The surface this nanobody covers on Immunity protein 26 has a patch of largely hydrophobic strand residues at its center. Loops flank the patch with a mix of charges, greasy side chains and exposed backbone, and a helical corner adds aromatic rings.

The target's sequence is: MNKQRDKIGALFSLELSAGQIAFGRKVNKEESVFFDFVTDTLSPESIAKAYESRVAFRIPVMKYAVTSGRWKIVDCSRPVGPELAQPGKYFMQDKLTGAFSIYQQGEISPCDRIDVEGLECAAVWEPEHVEDRLRDYFARKPNLWFEQLKPV

The starting nanobody is: EVQLLESGGGLVQPGGSLRLSCAASGFTFSKYTMSWVRQAPGKGPEWVSGIFFYSGSTYYAASVKGRFTISRDNSKNTLYLQMNSLRAEDTAVYYCARQDFTPGRGDSYPRGQGTLVTVSS

The predicted pose of the binder on its target:
Amino acid sequence: MNKQRDKIGALFSLELSAGQIAFGRKVNKEESVFFDFVTDTLSPESIAKAYESRVAFRIPVMKYAVTSGRWKIVDCSRPVGPELAQPGKYFMQDKLTGAFSIYQQGEISPCDRIDVEGLECAAVWEPEHVEDRLRDYFARKPNLWFEQLKPV
Amino acid sequence: EVQLLESGGGLVQPGGSLRLSCAASGFTFSKYTMSWVRQAPGKGPEWVSGIFFYSGSTYYAASVKGRFTISRDNSKNTLYLQMNSLRAEDTAVYYCARQDFTPGRGDSYPRGQGTLVTVSS
Repeated sequence: MNKQRDKIGALFSLELSAGQIAFGRKVNKEESVFFDFVTDTLSPESIAKAYESRVAFRIPVMKYAVTSGRWKIVDCSRPVGPELAQPGKYFMQDKLTGAFSIYQQGEISPCDRIDVEGLECAAVWEPEHVEDRLRDYFARKPNLWFEQLKPV
Repeated sequence: EVQLLESGGGLVQPGGSLRLSCAASGFTFSKYTMSWVRQAPGKGPEWVSGIFFYSGSTYYAASVKGRFTISRDNSKNTLYLQMNSLRAEDTAVYYCARQDFTPGRGDSYPRGQGTLVTVSS
């Protein structure tokens, strides 16, 4: 796989099982979105469809997912709109004490459990786990890794 | 084998300062969020501060915010806690702890043996 540069606005393709192709996009310095769209054909039409699709989830991912060439950049031409660029809100839970905090755009503030309802964990995902999550998403199944990260 | 070694504790007067260090080995330090946790005599563990590996952002319990500063040096595999304006209620054994918010890395959350900080007149 050829090395690639980490670049805001890059749309990238992920090969899932059985010839399925999904898409993600780096939308700011820390986060990528993954689209509710899967196809068997990489084309200008499927790229356009990915951009127009709903966001399935938004998460930070390890930079090497793209820079190693595992996920292929397929377009860099479109600007990220302000709604997509808006940083997501995440929770953190200390593994020894159970203390909660809210993470957003580099700001972290201690909080109570009620404040984290419905939030993603501020996890940074490995590419193979994101691929598993996408396979589960399109199969309408719960994802083991997402369940592992829920508040306790 | 993961190892975390705290140092820099001691006896200090109220209003004084100490700098704690935590030497880490046996894992890729830069890929982990790190925290300081303390345990006062007869009490449960209390989270003090954390530093998120991905952004480098720092965060603090209300009881120490403005007085304590967490930092790390990834080239030296070392975590720090600068403690200023120390108070009697800061007396505790201080532990550095490895956190893991990455899916699939398991549920091991190692900590060191701790370093004692005593704040007394």

Residues are numbered sequentially along each chain, not by an antibody scheme. At the start, the binder's CDR2 loop covers target Met92, Tyr103, Ile108 and Val124. CDR3 reaches from target Asp94 to the helical Trp145 and Leu149, while the framework meets target Leu96 and Thr97. Every structure and binding outcome here is computed, and none is measured.

## Step 1: Tyr54→Phe/Tyr59→Trp

Both replacements are in CDR2. Tyr54 touches target Glu30, Pro60 and Val124 and hydrogen-bonds to the Glu30 backbone, while Tyr59 lies on target Met92, Ser101 and Ile108. The pair is predicted to strengthen binding, and this design becomes the current lead.

Phe54 keeps the packing without the hydrogen bond. Trp59 extends to target Pro110 and hydrogen-bonds to Ser101. Wider coverage of the strands may help, as may having no hydroxyl to bury at position 54.

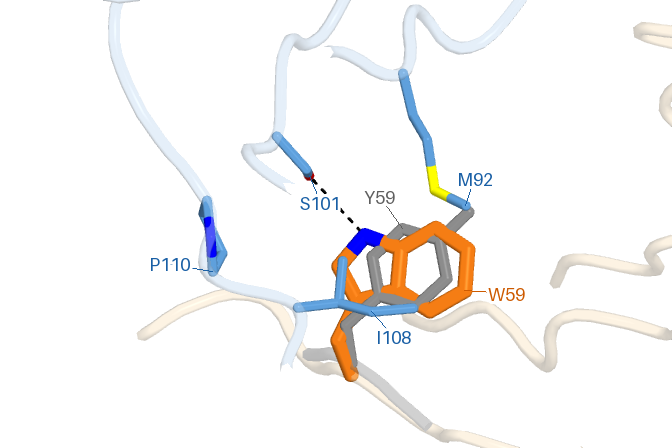
Tyr59→Trp, with the old side chain in gray, the new one in orange, and target Met92, Ser101, Ile108 and Pro110 in blue. Throughout, dashed lines are the polar contacts of just the one model drawn; the description keeps to bonds found in a majority of the models.

## Step 2: Phe52→Met/Ser55→Ile

In CDR2, Phe52 rests against target Met92, Tyr103 and Val124, and Ser55 grazes target Glu30, Tyr103 and Gly106. Predicted binding weakens, so neither replacement is kept.

Met52 trades target Val124 for Ile108, Ile55 settles on target Tyr103 and Gly106, and binder Phe54 loses target Pro60. A flexible methionine may fill this spot less well than a flat ring, though the isoleucine could share the blame.

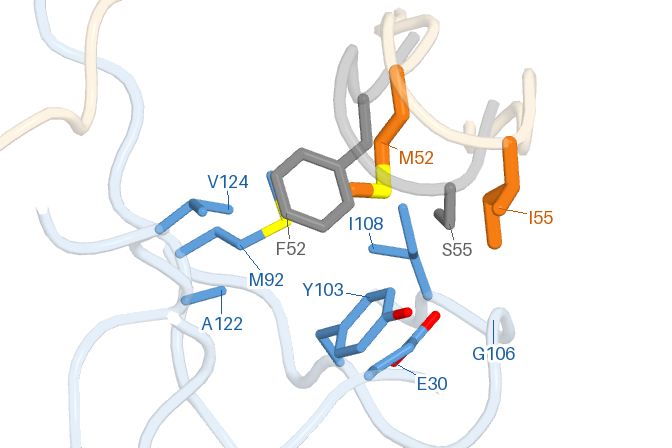
Phe52→Met/Ser55→Ile among target Met92, Tyr103, Gly106, Ile108 and Val124.

## Step 3: Phe53→Trp/Gln99→Lys/Tyr109→Gln

Phe53 in CDR2 touches target Met62 and Val124. In CDR3, Gln99 and Tyr109 both hydrogen-bond to target Asp94, and Tyr109 also engages target Lys95 and Leu96. These replacements are predicted to weaken binding greatly and are discarded.

The variant has no reliable placement on the target, so its contacts are unknown. Lysine near an aspartate looks attractive, but it may not reproduce the geometry of the existing hydrogen bonds, and either other change could be responsible.

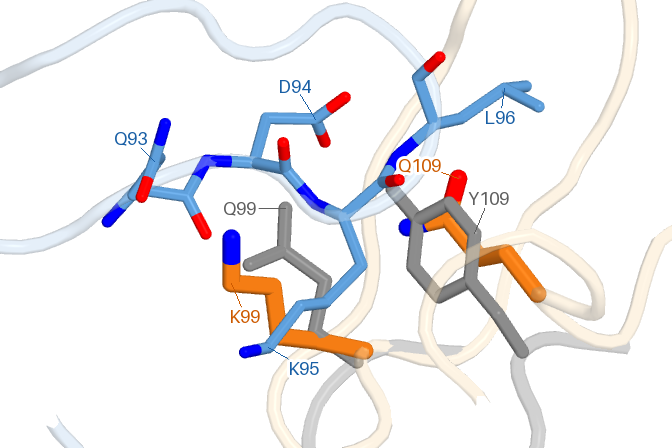
Gln99→Lys/Tyr109→Gln, laid onto the earlier design's pose beside target Gln93, Asp94, Lys95 and Leu96.

## Step 4: Thr102→Val

Thr102 in CDR3 sits against target Glu126, and valine swaps its hydroxyl for a methyl group. Modelled binding weakens sharply, and the current lead stands.

No trustworthy complex emerges. Losing a polar group beside a carboxylate may be costly in this particular sequence, but there are no contacts to confirm that.

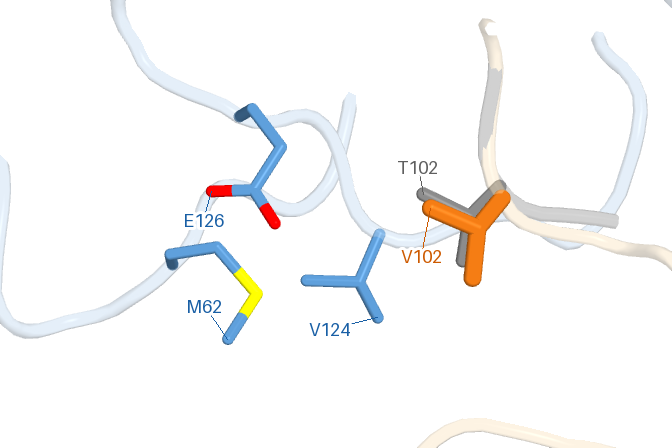
Thr102→Val with target Met62, Val124 and Glu126.

## Step 5: Phe52→Leu/Thr102→Glu/Pro103→Leu

Phe52 lies on the central patch and Thr102 against target Glu126. Pro103 in CDR3 nestles among target Trp125, His129, Trp145 and Leu149, its backbone hydrogen-bonded to His129. The prediction is much weaker binding, and the set is dropped.

The binder cannot be placed with confidence. Glu102 could repel target Glu126, while the leucines remove a flat ring and a proline that probably stiffens CDR3.

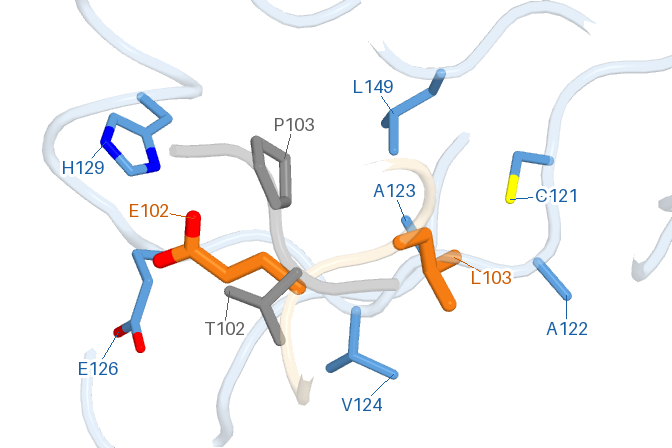
Thr102→Glu/Pro103→Leu, laid onto the earlier design's pose near target Val124, Glu126, His129 and Leu149.

## Step 6: Phe101→Trp

Phe101 in CDR3 contacts target Met92, Gln93, Cys121 and Ala123. Tryptophan leaves predicted binding essentially unchanged, so phenylalanine stays.

The larger ring keeps those neighbors and adds a hydrogen bond to the backbone of target Gln93. That bond may only repay the cost of stripping water from both partners.

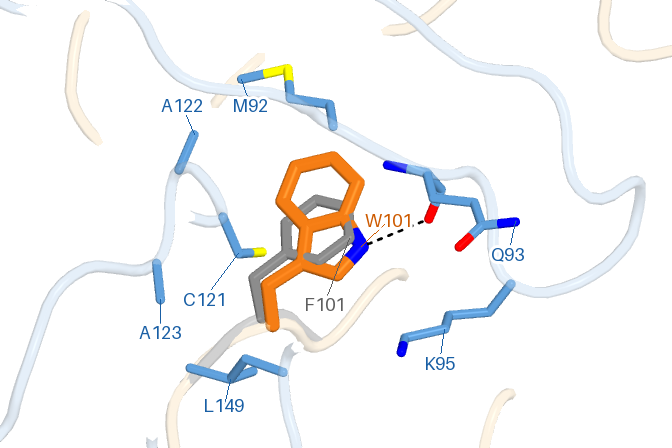
Phe101→Trp among target Met92, Gln93, Cys121 and Ala123.

## Step 7: Arg105→His

Arg105 in CDR3 forms a salt bridge with target Glu126. Binding is predicted to stay about the same, and the replacement is not adopted.

His105 makes no lasting contact with the target. The bridge apparently contributes little, as is common for charge pairs that water can reach.

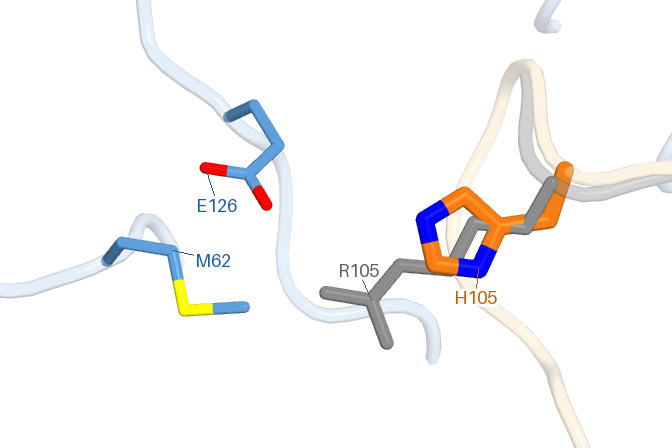
Arg105→His with target Met62 and Glu126.

## Step 8: Phe29→Leu/Phe52→Tyr/Thr102→Val

Phe29 in CDR1 has no steady contact with the target. Phe52 touches target Met92, Tyr103 and Val124, and Thr102 touches target Glu126. Together the replacements are predicted to strengthen binding, and all three enter the current lead.

Tyr52 keeps target Met92 and Tyr103, exchanges Val124 for Ile108 and Ala122, and hydrogen-bonds to the Ala122 backbone. Val102 adds target Met62. Meanwhile, binder Gln99 and Phe101 lose their packing against target Asp94 and Gln93, respectively.

The tyrosine's bond is a plausible source of the gain, but it is not tested separately. The same valine fares badly alone in step 4, so its effect seems to depend on the surrounding sequence.

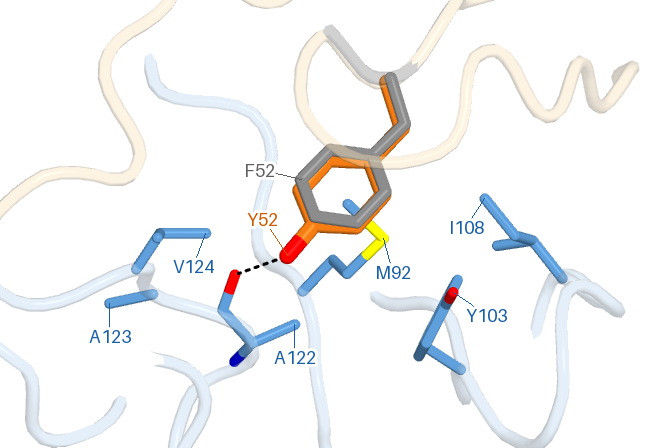
Phe52→Tyr among target Met92, Tyr103, Ile108, Ala122 and Val124.

## Step 9: Trp59→Tyr

Trp59 covers target Met92, Ser101, Ile108 and Pro110 and hydrogen-bonds to Ser101. Restoring the original tyrosine makes no appreciable difference to predicted binding, and tryptophan remains.

Tyr59 gives up the hydrogen bond and target Pro110, so either ring seems sufficient. This hints that Phe54 matters in step 1, although the background has since changed.

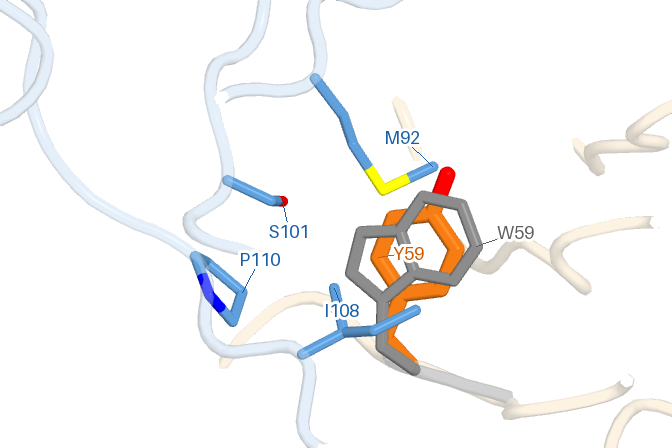
Trp59→Tyr over target Met92, Ser101, Ile108 and Pro110.

## Step 10: Phe53→Leu/Ser55→Thr/Phe101→Trp

Phe53 leans on target Met62 and Val124, and Ser55 on target Tyr103. Phe101 touches target Met92 and Cys121 and pairs backbone to backbone with Val124. Computed binding becomes far weaker, and nothing carries forward.

Leu53 and Thr55 only brush the target, while Trp101 again bonds to the backbone of target Gln93. Contacts gained elsewhere do not compensate. Since tryptophan is tolerated in step 6, the loosened CDR2 packing is the likelier cause.

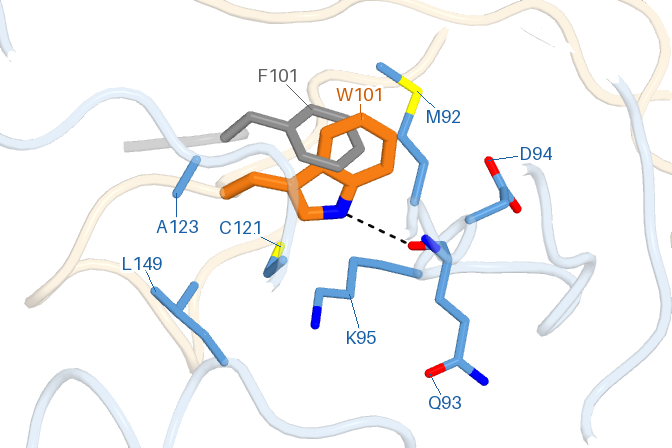
Phe101→Trp with target Met92, Gln93, Cys121 and their neighbors.

## Step 11: Gly104→Thr

Gly104 in CDR3 skims target His129 and Trp145. Threonine is predicted to weaken binding severely, so glycine stays.

Thr104 finds no stable partner, and target Ala123 now meets binder Phe101 instead of Pro103. Glycine can adopt backbone angles that are difficult for a branched residue, so the replacement may distort the loop.

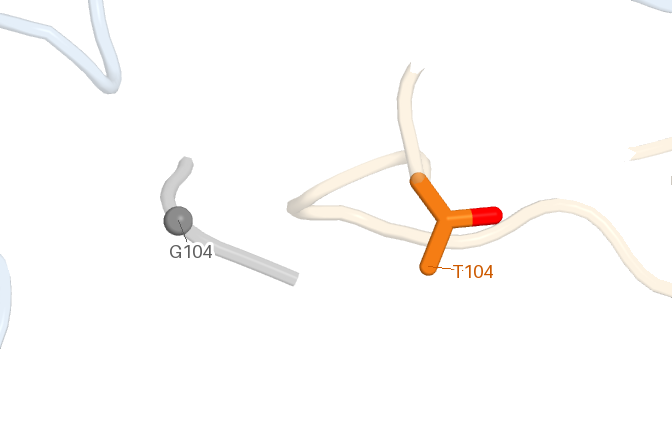
Gly104→Thr, with the old binder laid onto the new pose and no target residue close enough to draw.

## Step 12: Phe53→Leu

Phe53, which contacts target Met62 and Val124, now changes alone. The result is a large predicted weakening, and the current lead is retained.

Leu53 makes no consistent contact with the target. Leucine is hydrophobic too, but it seems to lack the ring's reach and breadth. This replacement could by itself account for step 10.

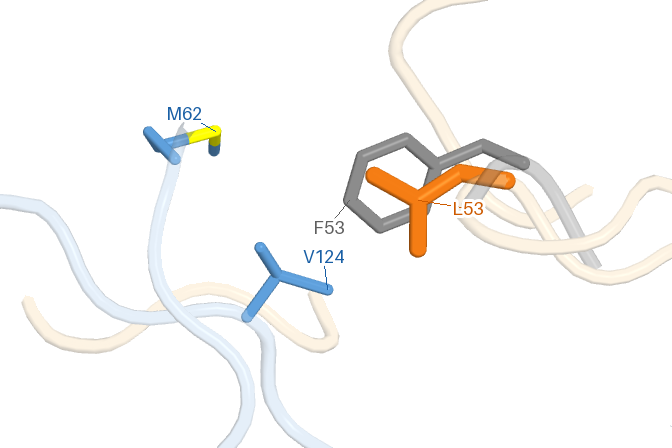
Phe53→Leu beside target Met62 and Val124.

## Step 13: Trp59→Leu/Ala97→Val/Phe101→Tyr

Trp59 spans the target's strands, Ala97 at the base of CDR3 touches target Leu96, and Phe101 meets target Met92 and Cys121. Binding is expected to weaken markedly, and the trio is set aside.

Leu59 touches target Ile108, Ser109 and Pro110 but loses Met92 and Ser101, and binder Trp47 loses target Pro110. Val97 hardly reaches target Leu96, while Tyr101 keeps its contacts and bonds to the backbone of target Gln93. Lost aromatic coverage at position 59 is a reasonable suspect, though it is not isolated.

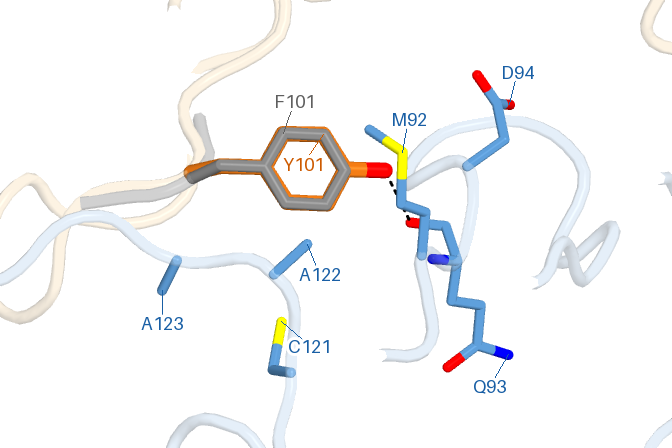
Phe101→Tyr among target Met92, Gln93, Cys121 and Ala123.

## Step 14: Gly106→Ser

Gly106 in CDR3 has no persistent contact with the target. Serine is predicted to strengthen binding and joins the current lead.

Ser106 has no such contact either, so the contacts do not explain the gain. Serine allows fewer backbone shapes than glycine and may help hold the loop in its bound form.

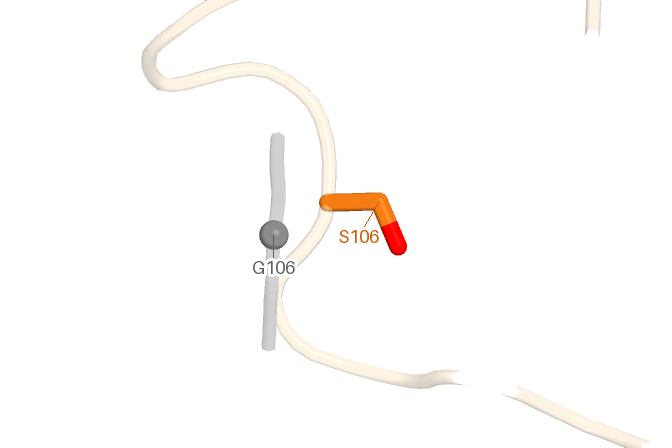
Gly106→Ser, with no target residue near enough to draw.

## Step 15: Ser35→Ala/Phe53→Val

Ser35 in CDR1 lightly touches target Asp94, and Phe53 rests on target Val124. Predicted binding weakens drastically, and both replacements are rejected.

There is no dependable complex to inspect. Valine is even shorter than leucine, so the result fits a need for reach at position 53, though losing the Ser35 hydroxyl may contribute.

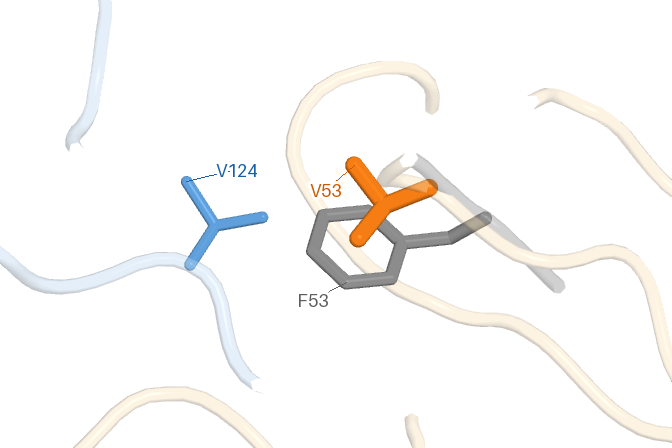
Phe53→Val beside target Val124.

## Step 16: Trp59→Ile/Ala97→Ile/Gly104→Tyr

Trp59 covers target Met92, Ser101, Ile108 and Pro110. Ala97 now just grazes target Leu96, as Gly104 does target His129 and Trp145. The combination is predicted to weaken binding greatly and is not kept.

The binder's position is too uncertain to assign contacts. The changes echo steps 11 and 13, removing a ring at 59 and adding bulk at 97 and 104, and any of them could be responsible.

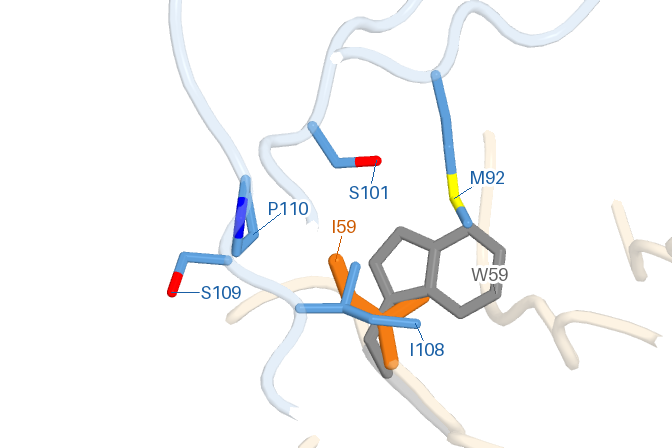
Trp59→Ile with target Met92, Ser101, Ile108, Ser109 and Pro110.

## Step 17: Leu29→Phe/Tyr52→Phe/Tyr109→Asp

Leu29 makes no steady target contact, Tyr52 sits on the central patch and bonds to the backbone of target Ala122, and Tyr109 lies against target Lys95. Modelled binding is far weaker, leaving the current lead in place.

Phe52 loses target Ile108 and Ala122, including the hydrogen bond, and Asp109 only brushes target Leu96. Binder Ser55 and Phe101 lose target Tyr103 and Cys121, respectively, and a new salt bridge from binder Asp100 to target Lys95 does not compensate. The variant recreates step 4's combination of Phe29, Phe52 and Val102, which may explain the result, as may the missing ring at 109.

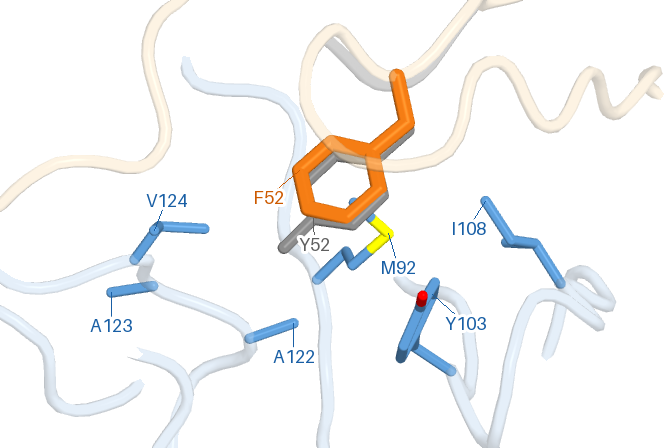
Tyr52→Phe among target Met92, Tyr103, Ile108 and Ala122.

## What this target wants

The best design is the one from step 14, carrying Phe29→Leu/Phe52→Tyr/Tyr54→Phe/Tyr59→Trp/Thr102→Val/Gly106→Ser. Its interface is confidently modelled, and it is predicted to bind far more strongly than the starting nanobody.

Its sequence is: EVQLLESGGGLVQPGGSLRLSCAASGFTLSKYTMSWVRQAPGKGPEWVSGIYFFSGSTWYAASVKGRFTISRDNSKNTLYLQMNSLRAEDTAVYYCARQDFVPGRSDSYPRGQGTLVTVSS

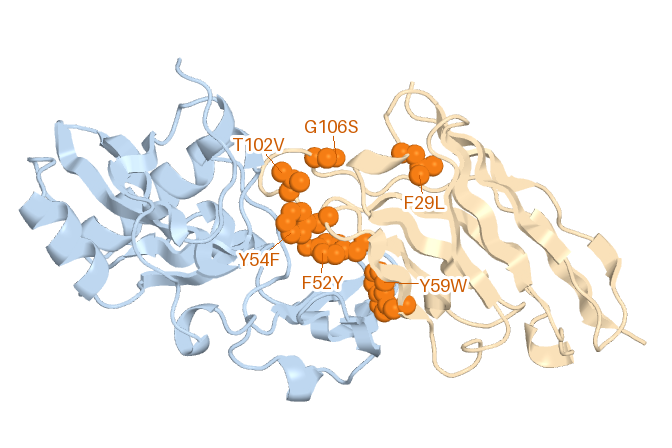
The whole final complex, with the target in pale blue, the binder in pale orange, and side chains that differ from the start as orange spheres.

The predictions favor an aromatic CDR2. The clearest case is binder Phe53 against target Val124, where leucine is a poor substitute. Tyr52 combines packing on target Met92 and Tyr103 with a bond to the Ala122 backbone, Phe54 covers target Pro60, and either tryptophan or tyrosine serves at binder position 59. Framework Trp47 lies on target Asp94 and Thr97, though it is never varied.

In CDR3, they favor phenylalanine or tryptophan at 101, Pro103 in the helical corner, glycine at 104 and serine at 106. Binder Gln99 and Tyr109 hold the loop around target Asp94 and Lys95, although, like Pro103, they are only changed alongside other residues. Val102 is favored only in the company of Leu29 and Tyr52.

The predictions argue against trading the interface rings for aliphatic side chains or adding bulk at binder position 104. An extra hydrogen bond or salt bridge is no guarantee of a gain. This surface appears to prefer broad rings on its hydrophobic patch, with a CDR3 that keeps its shape.